Engineer: The target is an NAD(P)-binding domain-containing protein from Hypocreomycetidae, and the binder is a 68-residue minibinder.

Target sequence: MSPRVIIFGASGAVARAAAFEAQKRGATVFLAMRDTNKAIPGLTPEIEQERGFKRVKADLSDPKSVQDAVSESGATAAFTYIVHGVQDGLRATLDAMKKAGISHVVLLSSYTLYRHPNAKAALNSSDFIPAAHAKADGFKKGEVKLLNLGAVSDYIAPEDIGSVCGVKLVEHEAESEIVPLCGPDLLTQKEAWEIVAEATGRDLTITEISEKEFIATKKENLPGIVAHALAEYFLGDDKARYPADRYKEASANIKKYTGRDPIKLSAWIKAHKEEVFGI

Starting design: LLKLLRKFFASFGPNFSFDAIRRRVRDFERLAKERFGEGSVSAVEAQVIILPDDDGNPVFVSPSSLAS

Predicted structure:
Amino acid sequence: MSPRVIIFGASGAVARAAAFEAQKRGATVFLAMRDTNKAIPGLTPEIEQERGFKRVKADLSDPKSVQDAVSESGATAAFTYIVHGVQDGLRATLDAMKKAGISHVVLLSSYTLYRHPNAKAALNSSDFIPAAHAKADGFKKGEVKLLNLGAVSDYIAPEDIGSVCGVKLVEHEAESEIVPLCGPDLLTQKEAWEIVAEATGRDLTITEISEKEFIATKKENLPGIVAHALAEYFLGDDKARYPADRYKEASANIKKYTGRDPIKLSAWIKAHKEEVFGI
Amino acid sequence: LLKLLRKFFASFGPNFSFDAIRRRVRDFERLAKERFGEGSVSAVEAQVIILPDDDGNPVFVSPSSLAS
């Protein structure tokens, strides 16, 4: 009997990669969606049918819908996320999964690659995919303004996250585990945007701005406490965020579990430039 | 997407910090391990935040999206 897996939140690049990887490894994949009639970007009906992906209606914030979707699918493994602002922290939803027959959960988690007490900067990170940059006036004018050009990130591709999740839906350890992931290169913001410029063929002017200007700009659309927290993140210590031994392990896990080299930032940008930048 | 960010940050009230985000994530991991004690949990951890959009689909938040 092939394993049956259910993937909640099933329309993004992570879910698509998890679905393909799980199916490649012999699973029957159920795509849990709030609206099962919606198109999934990057997944044509023909590919969906060819791969045998099946849709089920579910909403992670509605435990009854989750129980029904798991029962309908007969899934024994589930891919899920944290949902912020739910009063019980998703307890009722997790209980519904278990009651309906889920014995293994792949949880996409964030932060805490480095469980170090003084790793505040490494634990306090957030960012958007480049789509938010493409909407900024600066990018349209060929100008990118950044706080701390030397700030380092790992730029992991969503597809690599999803592929590892797909592996763990099918080929998981008997015991609960933490699977840390990082992208293949630690890059400064300057290096990352130079890669974006080259990959898109754009002539971009990359300019460093002051903390004061950064905070003022972010306060146009975000609360002041958030703007200051973001500034603290970008000014933070990258050695605390990416200790060399832990980065080595986390960046090796993509190939370890998928058998493939991780996606480089340049390759990701080239593949997504029309979607992200309109080019 | 800005609406999703405003809703996400508003969910923390006046006591927002990135440590508060980290605590929520750790509490959820602990809860999942508690509820599936006879089964198992694979916690796949990356340096991103995941927010559901209006359709309940995940949106990734990475450092590069907030830099500009």
């Amino acid at each position: 009997m092939s394993p049956r897996v259910i993937i909640f939140g099933a329309s993004g690049a992570v879910a698509r990669a998890a679905a393909f990887e799980a199916q490649k490894r012999g699973a029957t994949v159920f795509l849990a969606m709030r609206d099962t009639n919606k198109a999934i970007p990057g997944l044509t009906p023909e590919i969906e049918q060819e791969r045998g992906f099946k849709r089920v209606k579910a909403d992670l914030s509605d435990p009854k819908s989750v129980q029904d979707a798991v029962s309908e699918s007969g899934a024994t493994a589930a891919f899920t996320y944290i949902v912020h602002g739910v009063q019980d922290g998703l307890r009722a939803t997790l209980d519904a999964m278990k009651k309906a027959g889920i014995s293994h959960v792949v949880l996409l988690s964030s932060y805490t690659l480095y469980r170090h007490p003084n790793a505040k900067a490494a634990l306090n990170s957030s960012d958007f995919i480049p789509a938010a940059h493409a909407k900024a006036d600066g990018f349209k004018k060929g100008e990118v303004k950044l706080l701390n050009l030397g700030a380092v990130s790992d730029y992991i591709a969503p597809e690599d996250i999803g592929s590892v999740c797909g592996v763990k839906l099918v080929e998981h350890e008997a015991e609960s585990e933490i699977v840390p992931l990082c992208g293949p290169d630690l890059l400064t913001q300057k290096e990352a945007w130079e890669i974006v410029a080259e990959a898109t063929g754009r002539d971009l002017t990359i300019t460093e701005i002051s903390e004061k200007e950064f905070i003022a700009t972010k306060k146009e659309n975000l609360p002041g406490i958030v703007a200051h927290a973001l500034a603290e993140y970008f000014l933070g210590d990258d050695k605390a965020r990416y200790p060399a031994d832990r980065y080595k392990e986390a960046s090796a896990n993509i190939k370890k579990y998928t058998g493939r080299d991780p996606i480089k930032l340049s390759a990701w940008i080239k593949a997504h430039k029309e979607e992200v930048f309109g080019i | 997407l800005l609406k999703l960010l405003r809703k996400f940050f508003a969910s923390f009230g006046p006591n927002f910090s990135f440590d508060a985000i980290r605590r929520r994530v750790r509490d959820f991991e602990r809860l999942a391990k508690e509820r599936f004690g006879e089964g198992s949990v694979s916690a796949v951890e990356a340096q991103v935040i995941i927010l559901p959009d209006d359709d309940g689909n995940p949106v990734f938040v990475s450092p590069s999206s907030l830099a500009s």

What does the site look like?

Analyst: It spans strands, helices and loops. The binder's first strand runs between the target strands carrying L107 and V179, its second helix lies against the target's L90 and L94, and its first helix meets the region around N221. All structures and outcomes here are computed rather than measured, with effects on binding judged from predicted complexes and the scores of their interfaces.

Engineer: With the start as the working design, how does the mutant with F28M and E29F fare?

Analyst: It ranks lower, so neither mutation is kept. In the binder's second helix, F28 nestles among the target's Y81, I82, L90, L94 and L107, and methionine reaches all but Y81. The binder's E29 hydrogen-bonds to target S109, whereas phenylalanine cannot and rests against target I178 instead. Either the lost ring or the lost bond could be responsible.

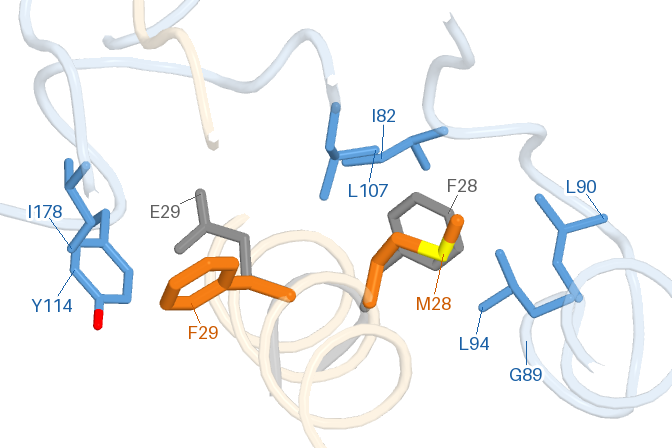
F28M and E29F near target I82, L90, L94, L107 and I178, with old side chains gray, new ones orange and target residues blue. Throughout, dashed lines are the polar contacts of just the one model drawn; the discussion ignores those that don't recur across predictions.

Engineer: What about V41Q with S64R?

Analyst: This mutant is predicted to bind worse and is set aside. Glutamine in the first strand keeps valine's backbone bonds and adds contact with target V105. Loop residue S64 only grazes target Y155, while arginine bonds to the backbone of Y155 and I156 and reaches A157 and W268. Nearby, however, binder P63 and L66 lose their hold on target Y233, K218 and L230. A displaced loop may outweigh the gains, though the two mutations cannot be separated.

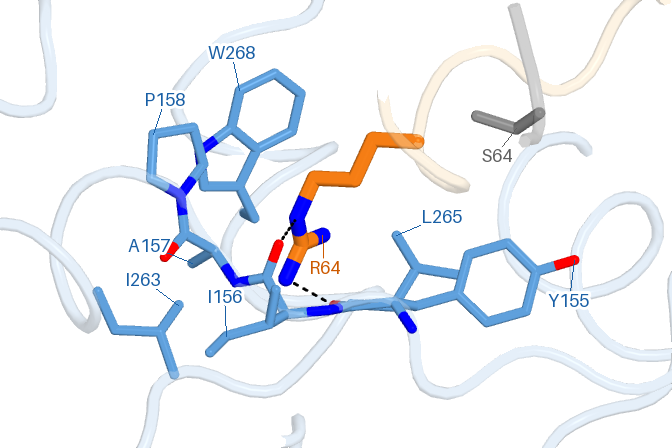
S64R near target Y155, I156, A157 and W268, with the old binder laid onto the new pose.

Engineer: And A67G?

Analyst: It ranks about the same, so alanine stays. That loop residue leans on target F234, which glycine only brushes. Small contacts appear elsewhere, such as binder F16 with target A229, so the methyl group seems either unimportant or easily compensated.

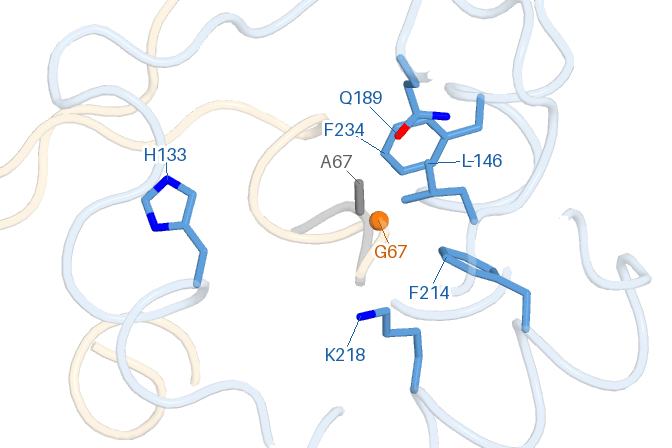
A67G with target Q189, F214, K218 and F234.

Engineer: What does Q47R do?

Analyst: Predicted affinity is essentially unchanged, and the mutation is not kept. Glutamine, in the loop after the first strand, makes only glancing contacts. Arginine lies along the target's L113, N124 to S126 and Y242, and hydrogen-bonds to the backbone of R241. Those extra contacts bring no evident benefit.

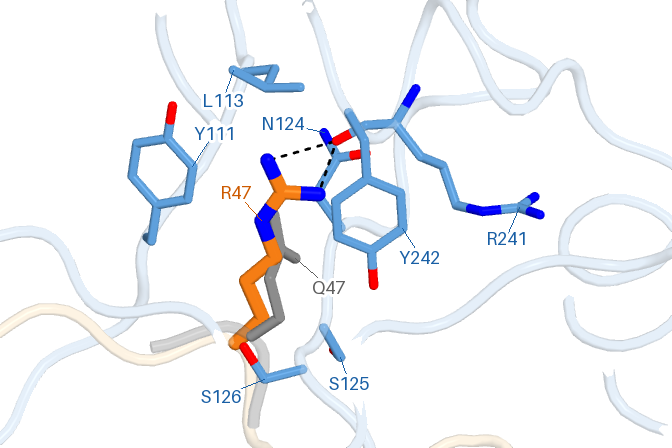
Q47R with target L113, S125, S126, R241 and Y242.

Engineer: How does F60V compare?

Analyst: It ranks higher and becomes the working design. In the third strand, phenylalanine touches target V14 and L108, while valine touches V14 and P158. Elsewhere, binder R22, A32 and V44 gain contact with target L113, L107 and V164, although binder F28 loses target L94 and binder I50 loses target Y81. A compact, beta-branched side chain suits a strand and may let the binder settle more comfortably.

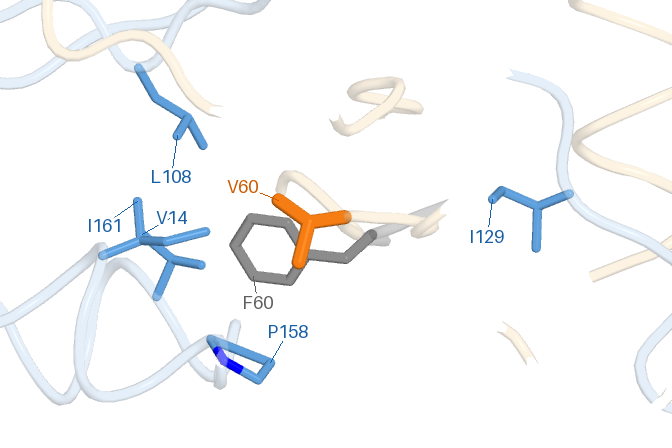
F60V with target V14, L108, P158 and I161.

Engineer: What happens with R6T on that background?

Analyst: The ranking hardly moves, and arginine stays. From the first helix it hydrogen-bonds to both the side chain and backbone of target N221, which the shorter threonine scarcely reaches. Those bonds appear to contribute little.

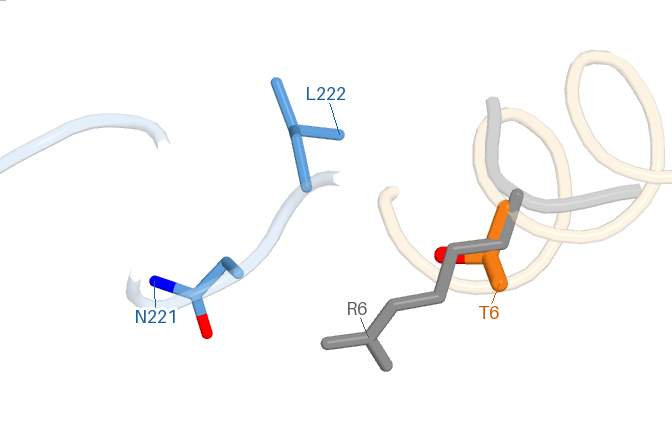
R6T beside target N221 and L222.

Engineer: And I21V together with S68N?

Analyst: The mutant is level with the working design by the score, so it is not carried forward. In the second helix, valine gives up isoleucine's faint contact with target T112. At the binder's C-terminus, asparagine replaces a loosely engaged serine, meets target H133 and bonds through its backbone to target K218.

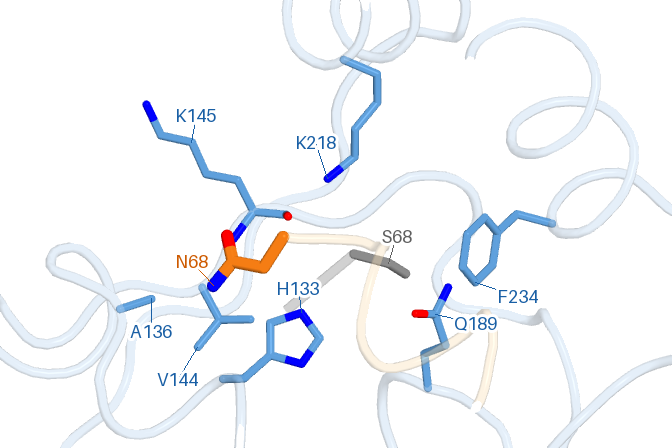
S68N with target H133, K145 and K218.

Engineer: What about N57K with L66I?

Analyst: Predicted binding is similar, and neither is kept. Lysine in the third strand loses asparagine's hydrogen bonds to target S11 but rests against G9 and S11. Loop residue L66 has no stable partner in the working design, and isoleucine only skims target residues such as Y155 and W193. Unless the effects cancel, the bonds to S11 look dispensable.

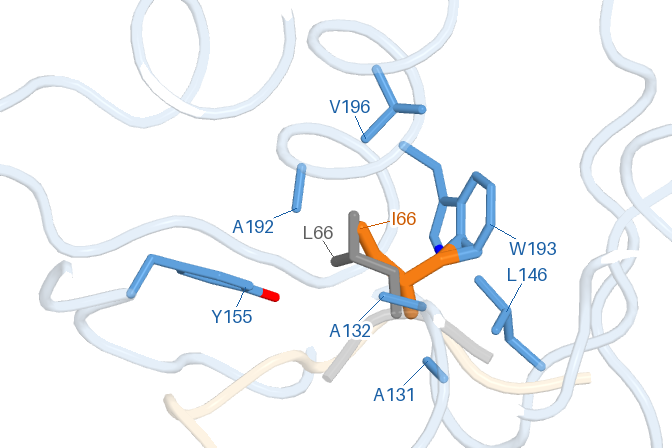
L66I with target A131, Y155 and W193.

Engineer: How does A46N fare?

Analyst: By the model it is less likely to bind, so alanine remains. This first-strand residue pairs its backbone with target S109 and Y111 and touches I161. Asparagine retains all that and adds a bond to the S109 backbone, but contacts elsewhere disappear, including binder V60 with target V14. A larger, polar group probably fits poorly beside the nonpolar I161.

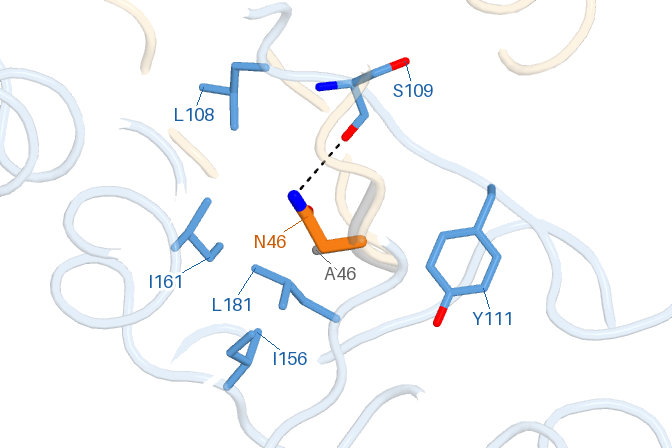
A46N with target S109, Y111 and I161.

Engineer: And D55Y?

Analyst: It ties with the working design, which stays as it is. The loop aspartate forms a salt bridge with target K38, and tyrosine stays against that lysine without the charge pairing. The bridge seems to add little, as is common where water can compete.

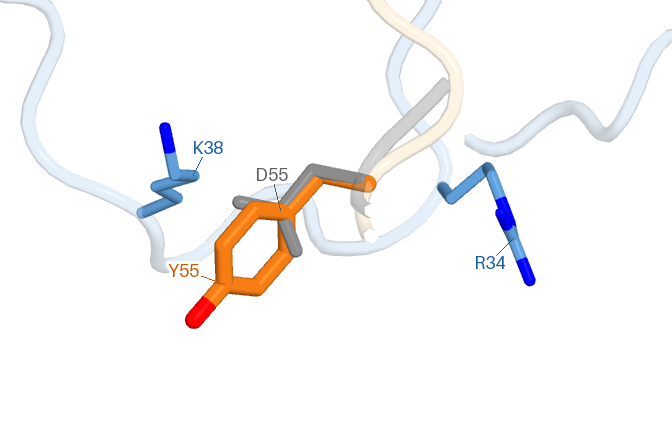
D55Y beside target R34 and K38.

Engineer: What does F28T do?

Analyst: Predicted affinity is far lower, and phenylalanine is retained. Its ring spans target Y81, I82, L90 and L107, whereas threonine reaches only I82. Binder A32 and V41 also part from target L107, and binder R24 loses its bond to target H84. The small polar side chain likely leaves a hydrophobic pocket unfilled and loosens the second helix.

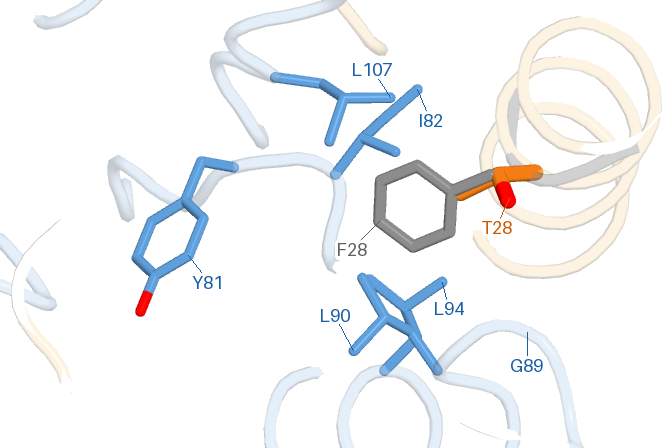
F28T with target Y81, I82, L90 and L107.

Engineer: How about S64D?

Analyst: There is no real change in rank, so serine stays. Aspartate trades this loop position's slight contact with target S153 for a closer one with Y155. As in the mutant containing S64R, reaching Y155 brings no net predicted gain.

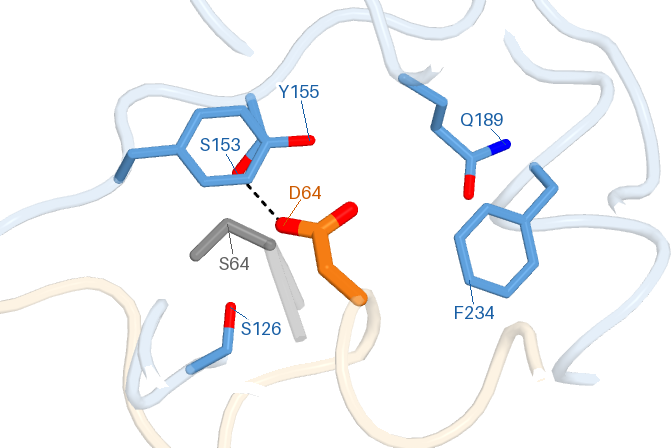
S64D with target S153 and Y155.

Engineer: What happens when I21V is paired with S40N?

Analyst: That mutant is superior by the score, and both mutations enter the working design. V21 again has no lasting target contact. In the loop before the first strand, N40 keeps serine's backbone bonds to target H104 and V105, but loses the bond to S103, the side-chain bond to H104 and the contact with E175. These losses don't explain the improvement. The earlier neutral pair containing I21V points toward S40N, but neither mutation appears alone.

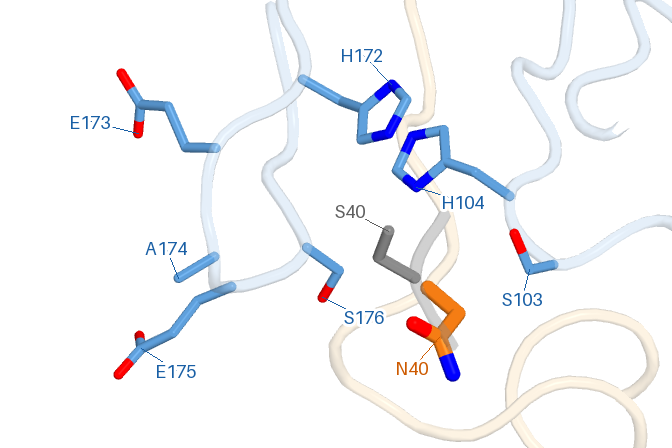
S40N with target S103, H104 and E175.

Engineer: And F36S?

Analyst: It ranks far lower and is dropped. At the end of the second helix, phenylalanine sits among target L94, M97, K98, I102 and V105. With serine, the binder cannot be placed reliably, so there are no new contacts to interpret. Emptying that largely nonpolar pocket is the probable cause.

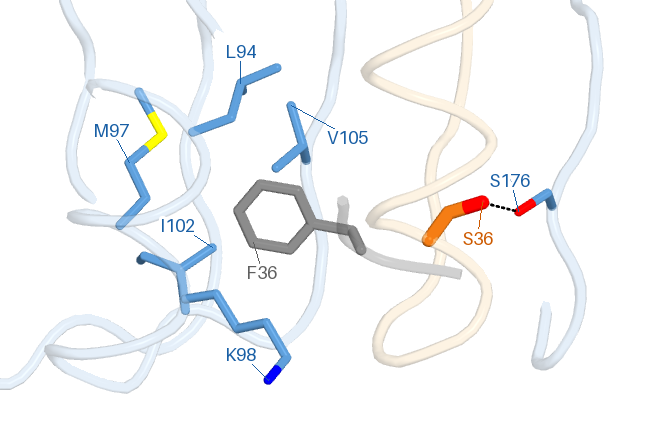
F36S with target L94, M97, K98, I102 and V105.

Engineer: What about R6H?

Analyst: It is predicted to bind about as well, and arginine is kept. Histidine preserves the bond to the backbone of target N221 but not to its side chain, while binder E45 gains a salt bridge with target R115. Together with R6T, this suggests a tolerant position.

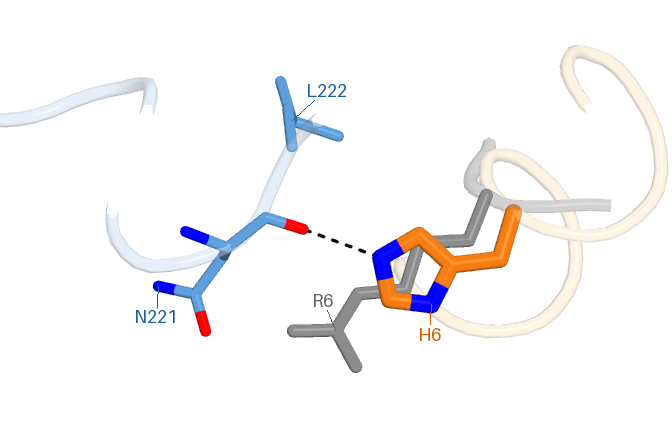
R6H beside target N221 and L222.

Engineer: Which design ranks highest overall?

Analyst: The one carrying I21V, S40N and F60V. It ranks far above the start, and its interface is predicted with confidence.

Its sequence: LLKLLRKFFASFGPNFSFDAVRRRVRDFERLAKERFGEGNVSAVEAQVIILPDDDGNPVVVSPSSLAS

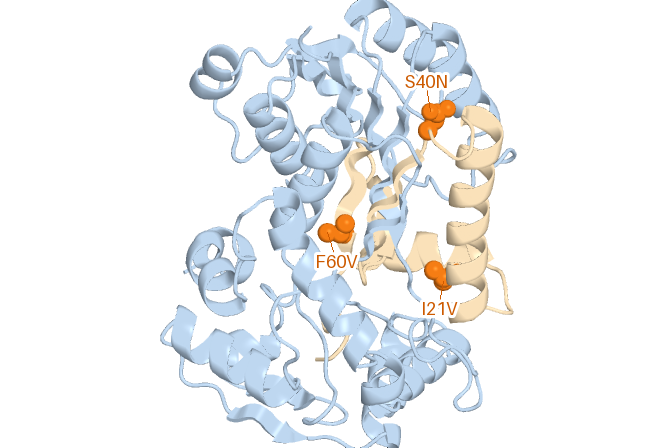
The whole final complex, with the target pale blue, the binder pale orange and the side chains from I21V, S40N and F60V as orange spheres.

Engineer: So what does this target want from a binder?

Analyst: The predictions favor large hydrophobic side chains at binder positions 28 and 36, with phenylalanine filling the pockets around target L90 and I102. They also favor a first strand that pairs its backbone with the target through positions 42 to 46, with a small nonpolar residue at 46. Compact valine is preferred to phenylalanine at 60, and V21 with N40 is favored as a pair.

Binder positions 6, 47, 55, 64 and 67 tolerate the single mutations tried. The things to avoid are small polar residues at 28 or 36, a bulkier polar one at 46, and the assumption that extra loop contacts will raise predicted affinity.